# Side-chain replacements in a nanobody against a response regulator domain

The target is a response regulatory domain-containing protein. The site is a mostly helical surface with adjoining loops, where hydrophobic side chains lie among polar and acidic ones.

Target sequence: MPAEILIIEDNPMNMELARDLLESRGYRVREAVTALEGIESIHASLPDLVLMDIQLPGMDGLSATRLLRQDENLKDLIIIALTAHAMKGDEQKVMEAGCNGYMSKPIDTRLFHATIARFLKEKETRSQSGNGI

Starting nanobody (VHH, 119 residues): QLQLVESGGGLVQPGGSLRLSCEASGFISSGDPMLWYRQAPGKQRELVAFIFPGGATAYADSVKGRFTISRDNAKNTVYLQMNSLRPEDTAIYYCAKAVFRGREYERYWGKGTPVTVSS

Co-folded model of the target and the binder:
């Protein structure tokens, strides 16, 4: 089964780019245009990885991530932040909210694919080892 | 068998208040999210409010500041306090529980309780 990736992004052009990049590598894609829609989608069916735009209107992506991490069943869910700003301190805020990593916008195609593949590989390895505790 | 039973719906004037209750029964895990949805005639069902096992909440923009979800774990009950009601809040309100089954969530639905906001 190909990995399923949930994209949470309010900008239609950013959404289309991310979807096209992921589908070009054979991933299945789900979309949500608000944080609340994304949270509901996760609790309907667990994706293998979430791309979370941090700058969402209403509830922002860091707030959404903090909410998701209060659920112990989601502690191992991979959440990668998408951020327009690579300012000093942004990485720390992203990781403190509970994200597993981040990527800058505009999306760099090569870095995007490498990052997604790396986190999915790490999830597979951790799942095999983590069952042993 | 998990069952969800909503109550507290009815007819109310604009600006009024209602408190919906949803009682869960059967085999129950205490660590699952609870949700309120609504469905207006001719529209798709929409998420209204979400409460996490740890007590954090999230709301649809259309109800934020007016509705409050809360939970009483001792009673296995979730509530939706609806204040400053508007005619557009008219809908059937459904309680749902997202039960984690190891690797997937299963959603269980109540039968719904109708709310009509009309002068």
């Amino acid at each position: 089964m190909p990995a399923e990736i949930l994209i949470i992004e309010d900008n239609p052009m950013n959404m289309e780019l991310a979807r096209d990049l992921l589908e070009s590598r054979g991933y299945r894609v789900r979309e949500a245009v608000t944080a609340l829609e994304g949270i509901e989608s996760i609790h309907a069916s667990l994706p293998d990885l979430v791309l979370m735009d941090i700058q969402l209107p209403g509830m922002d992506g860091l707030s959404a991530t903090r909410l998701l991490r209060q659920d112990e069943n989601l502690k191992d869910l991979i959440i990668i932040a998408l951020t327009a700003h690579a300012m000093k301190g942004d990485e720390q805020k992203v990781m403190e909210a509970g994200c597993n990593g981040y990527m800058s916008k505009p999306i760099d195609t090569r870095l995007f694919h490498a990052t997604i593949a790396r986190f999915l590989k790490e999830k597979e390895t951790r799942s095999q080892s983590g069952n042993g505790i | 068998q998990l069952q969800l039973v909503e109550s507290g719906g009815g007819l109310v004037q604009p600006g009024g208040s209602l408190r919906l209750s949803c009682e869960a029964s059967g085999f129950i895990s205490s660590g699952d999210p609870m949700l309120w949805y609504r469905q207006a005639p001719g529209k798709q069902r929409e998420l209204v409010a979400f409460i996490f096992p740890g007590g954090a909440t999230a709301y649809a923009d259309s109800v934020k500041g007016r509705f409050t979800i809360s939970r009483d774990n001792a009673k296995n009950t979730v509530y939706l306090q609806m204040n400053s009601l508007r005619p557009e809040d008219t809908a059937i309100y459904y309680c749902a529980k997202a039960v984690f089954r190891g690797r997937e969530y299963e959603r269980y639905w109540g039968k719904g309780t109708p709310v009509t906001v009309s002068s």

Nothing here has been assayed, so all structures and effects on binding are a model's predictions. Residues are numbered sequentially along each chain, not by an antibody scheme.

At the start, the binder's framework residues Y37 and L47 meet target E40, and its CDR1 residue P33 rests against target H43. In CDR2, F50 and F52 cover the area around target I39. In CDR3, F100 and Y105 reach target L46, while R107 forms a salt bridge with target E40.

## P33→S + F100→M

This variant scores far below the starting design. Beforehand, binder P33 lies against target H43, and binder F100 against target L46 and N73. The variant cannot be placed reliably on the target, so its new contacts are unknown. Giving up two rings for a small polar group and a flexible chain may weaken the predicted fit, but either replacement could be responsible. Neither is kept.

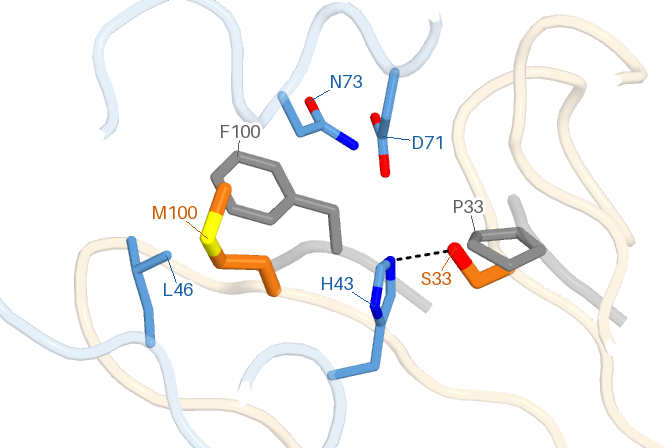
P33→S and F100→M near target H43, L46, D71 and N73, with old side chains in gray, new ones in orange and target residues in blue. In every panel, a dashed line is a polar contact in that particular model; a bond that most other predictions lack is treated as absent in the text.

## P33→Q + A56→G

The pair scores above the start and becomes the best design so far. Where proline simply rests on target H43, binder Q33 hydrogen-bonds to target H43 and D71. In CDR2, A56 only grazes target L67 and Q70, whereas G56 makes a backbone hydrogen bond to Q70. Removing the methyl group may let the loop settle closer.

CDR3 also gains backbone hydrogen bonds, from R103 to target L46 and from Y105 to target H43, although binder F52 loses target L68. This comparison cannot tell us which replacement supplies the gain.

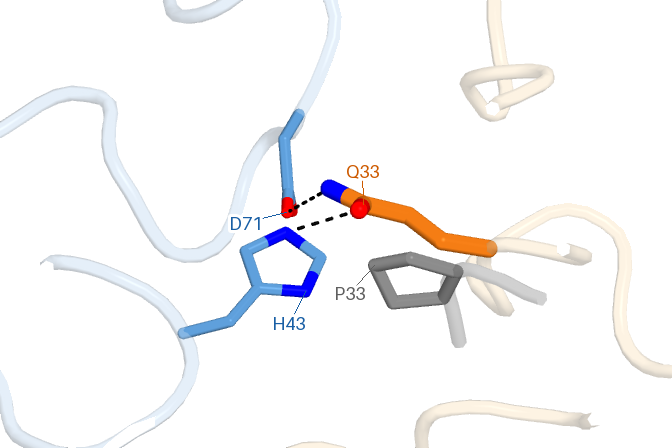
P33→Q beside target H43 and D71.

## G56→S

Serine here scores far below the best design so far. Binder G56 hydrogen-bonds to target Q70 through its backbone, but there is no trustworthy modelled complex to show what serine does. One possibility is that the loop needs a backbone shape that glycine adopts most easily. G56 stays.

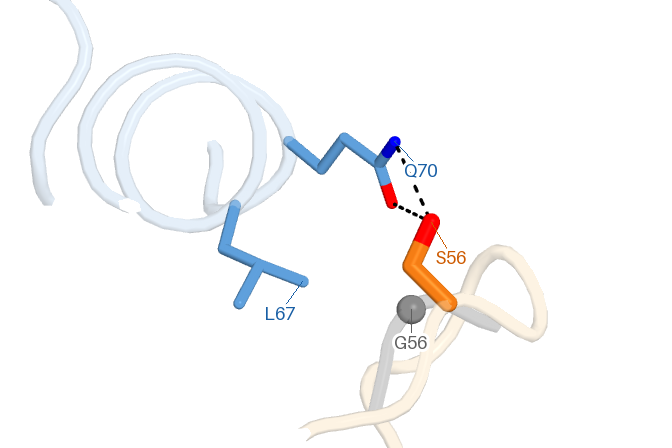
G56→S with target L67 and Q70.

## F52→Y + Y105→W

Together these score above the best design so far, and both are carried forward. Binder F52 touches target I39, L67 and Q70. Tyrosine keeps an aromatic ring and adds a hydroxyl, and it now hydrogen-bonds to target H43 while lying against H43, L67, L68 and D71.

In CDR3, W105 gives up tyrosine's hydrogen bond to target D71, keeps the contact and backbone bond with H43, and extends to L46 and L74. The broader indole plausibly suits those leucines. Binder F50 also picks up target L67. Both replacements make chemical sense, but their contributions are not separated.

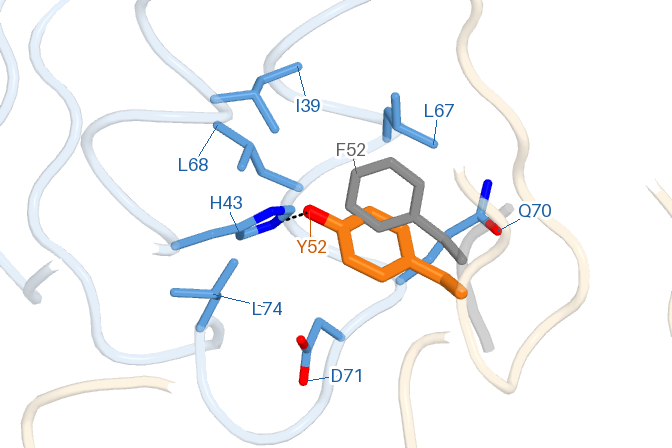
F52→Y among target I39, H43, L67, L68, Q70, D71 and L74.

## Q33→P

With proline restored, the variant scores above the best design so far and takes its place. Binder Q33 hydrogen-bonds to target H43 and D71, while P33 only brushes H43, so the local contacts do not explain the gain.

Elsewhere, binder Y37 regains its contact and hydrogen bond with target E40, and binder A58 meets target M59, though binder W105 loses its backbone bond to target H43. Proline may stiffen CDR1 in a way that seats the rest of the binding face better.

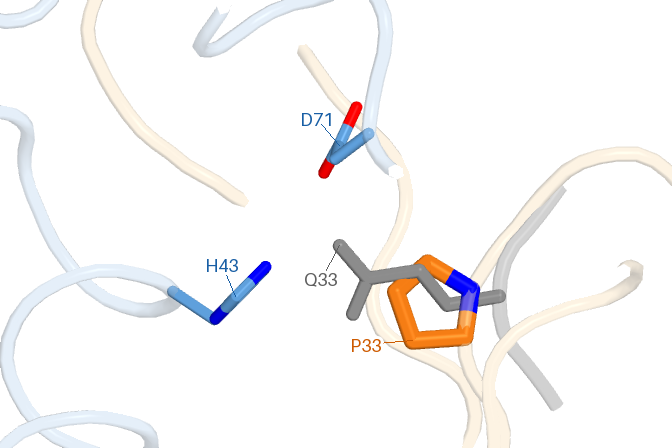
Q33→P next to target H43 and D71.

## W105→H

Histidine scores far below the best design so far, so tryptophan stays. In the current design, binder W105 spans target I42, H43, A44, L46 and L74 and shares a backbone hydrogen bond with A44. H105 bonds to the backbone of target H43 but covers only H43 and A44. The smaller, more polar ring probably leaves too much of this hydrophobic patch uncovered. Binder R103 also ends up near target K123, bringing two positive charges together.

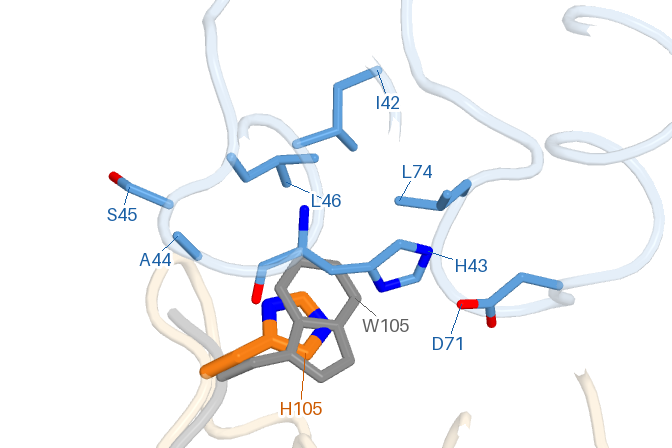
W105→H with target I42, H43, A44, S45, L46, D71 and L74.

## G56→L

This variant lands far below the best design so far and is dropped. Binder L56 leans on target Q70 in place of glycine's backbone hydrogen bond. Its neighbors suffer too: binder Y52 loses target L68 and Q70, and binder A58 loses target M59. Alongside the serine result, this suggests that a side chain here disturbs CDR2, whether it is polar or hydrophobic.

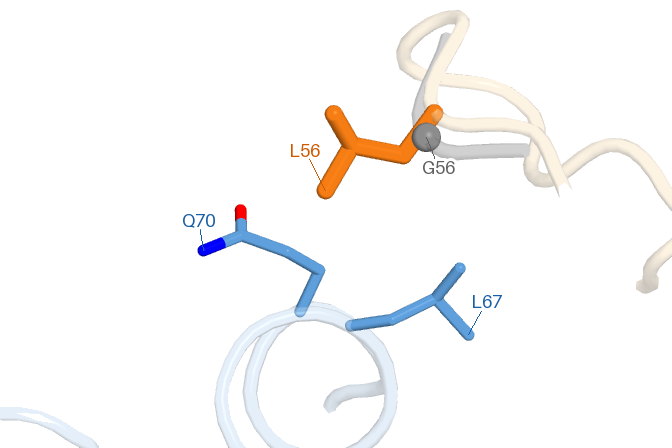
G56→L beside target L67 and Q70.

## A58→V + W105→Y

The combination scores far below the best design so far. In CDR2, V58 keeps alanine's contact with target M59 and adds L36. Binder Y105 retains target H43, L46 and L74 and hydrogen-bonds to D71, but lacks tryptophan's contacts with I42 and A44. Binder Y52 also loses target L68. Reduced CDR3 coverage, extra CDR2 bulk or both could be the cause, and neither replacement is kept.

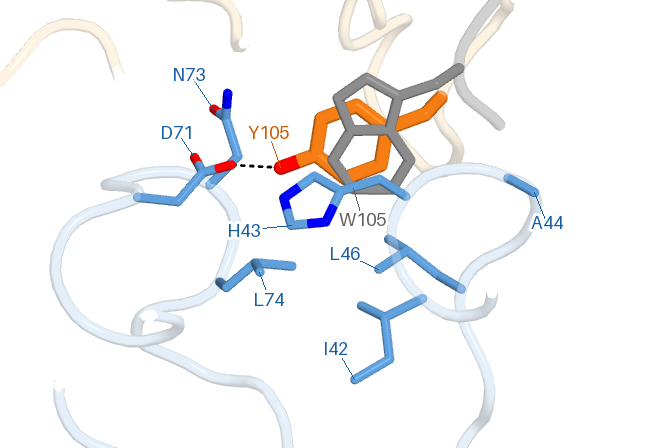
W105→Y among target I42, H43, A44, L46, D71, N73 and L74.

## F50→V + R103→M

These replacements put the variant far below the best design so far, which stands. Binder F50 covers target I39 and H43, and binder R103 pairs backbone to backbone with target L46. The new complex is too uncertain to read contacts from. Valine has much less reach than phenylalanine, while methionine could in principle keep a backbone bond, but it also removes a charge and cannot be ruled out as a cause.

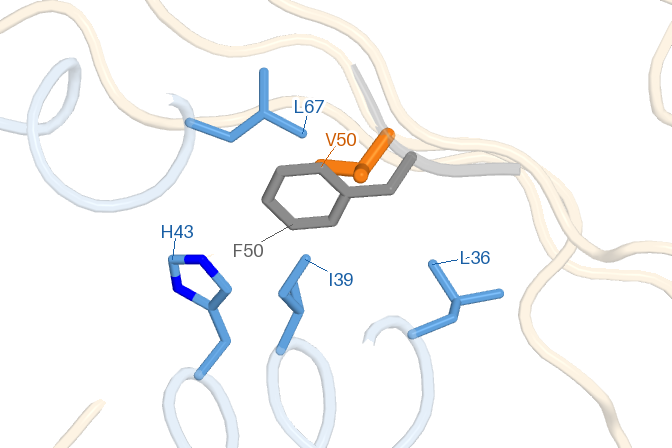
F50→V near target L36, I39, H43 and L67.

## A58→W + R103→L

This pair also scores far below the best design so far and is discarded. The old contacts are binder A58 with target M59 and the backbone bond from binder R103 to target L46. No dependable binding arrangement emerges for the variant. Tryptophan may be too large for a spot occupied by a methyl group, though the CDR3 replacement could contribute as well.

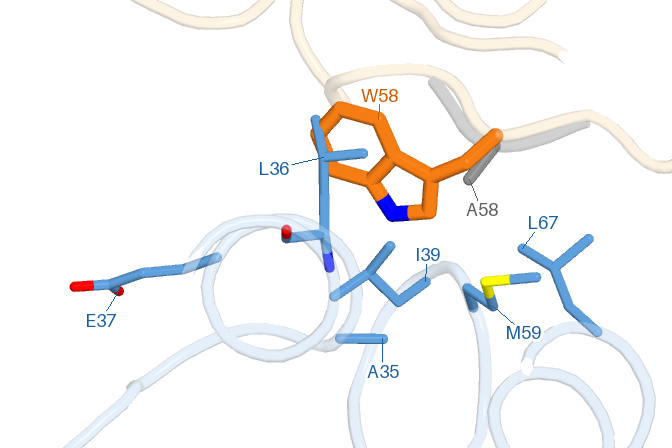
A58→W, with the variant laid onto the earlier design's pose, near target A35, L36, E37, I39, M59 and L67.

## E104→T + W105→Y

The variant scores below the best design so far and is not kept. In CDR3, E104 touches target S45, and threonine touches both S45 and A44. Binder Y105 hydrogen-bonds to target D71 and the H43 backbone, but does not cover I42, A44 or L46 as tryptophan does. Binder Y37 loses target E40, and binder Y52 loses target L68. The new contacts apparently do not make up for these losses.

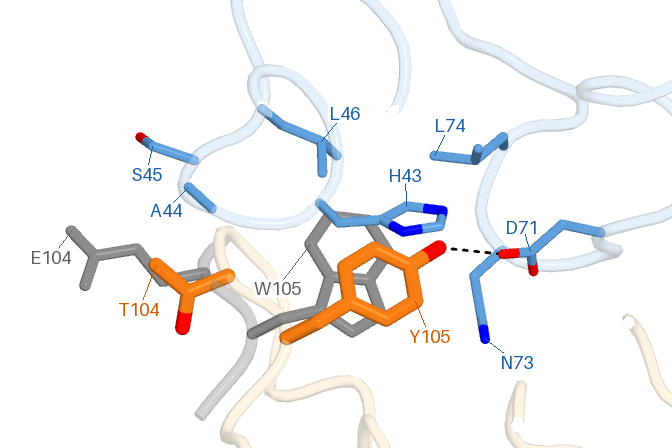
E104→T and W105→Y with target H43, A44, S45, L46, D71, N73 and L74.

## G56→N

Asparagine scores below the best design so far, leaving glycine in place. Binder N56 contacts target L67, and the backbone hydrogen bond to target Q70 disappears. The penalty is smaller than for serine or leucine, so size alone is not the explanation. Asparagine tolerates some backbone angles typical of glycine, which would fit a requirement for a particular loop shape.

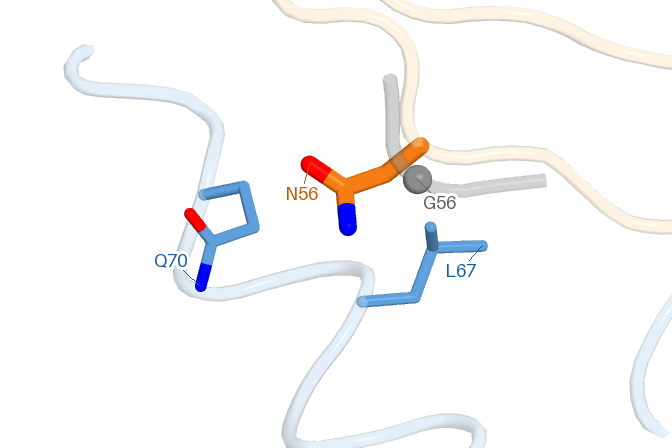
G56→N next to target L67 and Q70.

## A58→I + W105→Y

Here the variant falls far below the best design so far and is set aside. Binder I58 reaches target A35, L36 and I39 as well as M59. Binder Y105 again trades tryptophan's contacts with target I42 and A44 for a hydrogen bond to D71.

The backbone of target L46 now bonds to binder E104 instead of binder R103, and binder Y52 loses target L68. Wider contact at one position evidently need not improve the whole interface, although the two replacements cannot be judged separately.

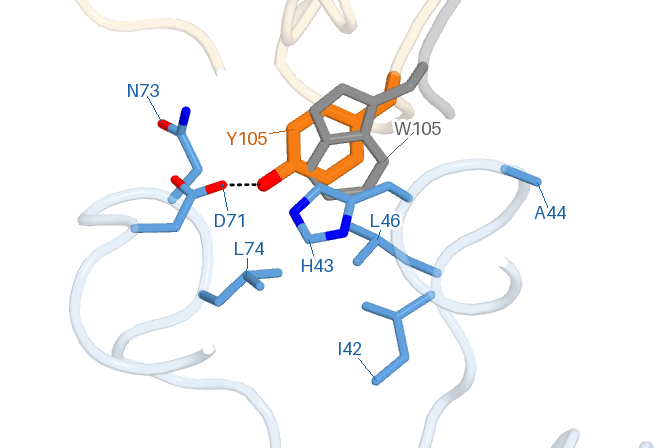
W105→Y shown with target I42, H43, A44, L46, D71, N73 and L74.

## F50→I

Isoleucine scores below the best design so far, so F50 is retained. The binder's phenyl ring lies against target I39 and H43, whereas isoleucine only skims those residues and L36. Binder Y52 also loses target L68 and Q70. Hydrophobicity alone seems insufficient here, and the ring's reach and flat face probably matter.

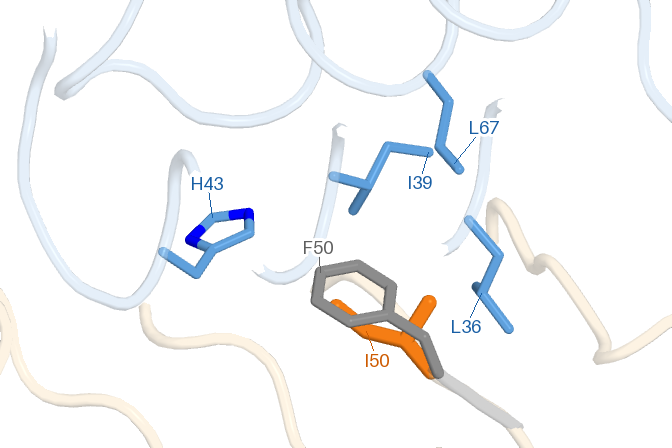
F50→I beside target L36, I39, H43 and L67.

## T57→L + A58→L

The two CDR2 leucines score far below the best design so far and are not adopted. Binder position 57 makes only marginal contact with target M59 and L67 either way. Binder L58 adds target L36, I39 and L67 to alanine's M59 contact, but binder Y37 loses target E40 and binder Y52 loses target L68. The added bulk may prop the surfaces apart elsewhere.

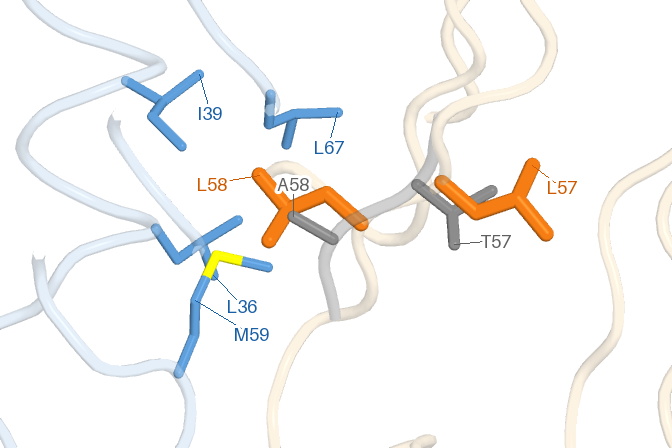
T57→L and A58→L with target L36, I39, M59 and L67.

## The resulting design: F52→Y + A56→G + Y105→W

The best design overall is the one obtained with Q33→P, which restores the original proline and leaves three replacements. It scores far above the start, and its interface is predicted with confidence.

Final sequence: QLQLVESGGGLVQPGGSLRLSCEASGFISSGDPMLWYRQAPGKQRELVAFIYPGGGTAYADSVKGRFTISRDNAKNTVYLQMNSLRPEDTAIYYCAKAVFRGREWERYWGKGTPVTVSS

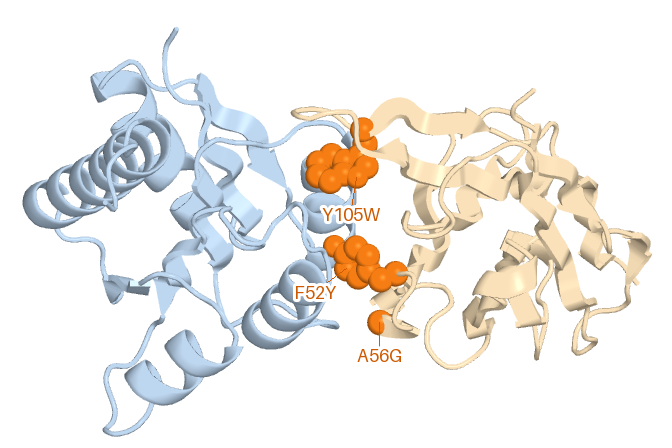
The whole final complex, with the target in pale blue, the binder in pale orange and side chains that differ from the start as orange spheres.

## What this target wants from a binder

The predictions favor aromatic side chains around target H43 and the hydrophobic surface on either side of it. Binder F50 covers target I39, binder Y52 hydrogen-bonds to target H43 while reaching L67 and L68, and binder W105 spans target I42, A44, L46 and L74. Single replacements support F50 and W105 directly, whereas Y52 is supported only as part of a pair.

Around these rings, the model prefers compact binder residues: proline at 33, glycine at 56 for the backbone bond to target Q70, and probably alanine at 58 beside target M59. Every larger residue at 58 comes in a variant that scores far lower, though always with a second replacement. Binder Y37 and L47 meet target E40, and binder F100, R103, E104 and R107 complete the CDR3 contacts, but none of these is varied alone.

For predicted binding, avoid a side chain at binder position 56, a smaller ring at 105 and a branched aliphatic residue at 50, and be wary of bulk at 58. Judge any added contact or hydrogen bond by what happens to the rest of the interface.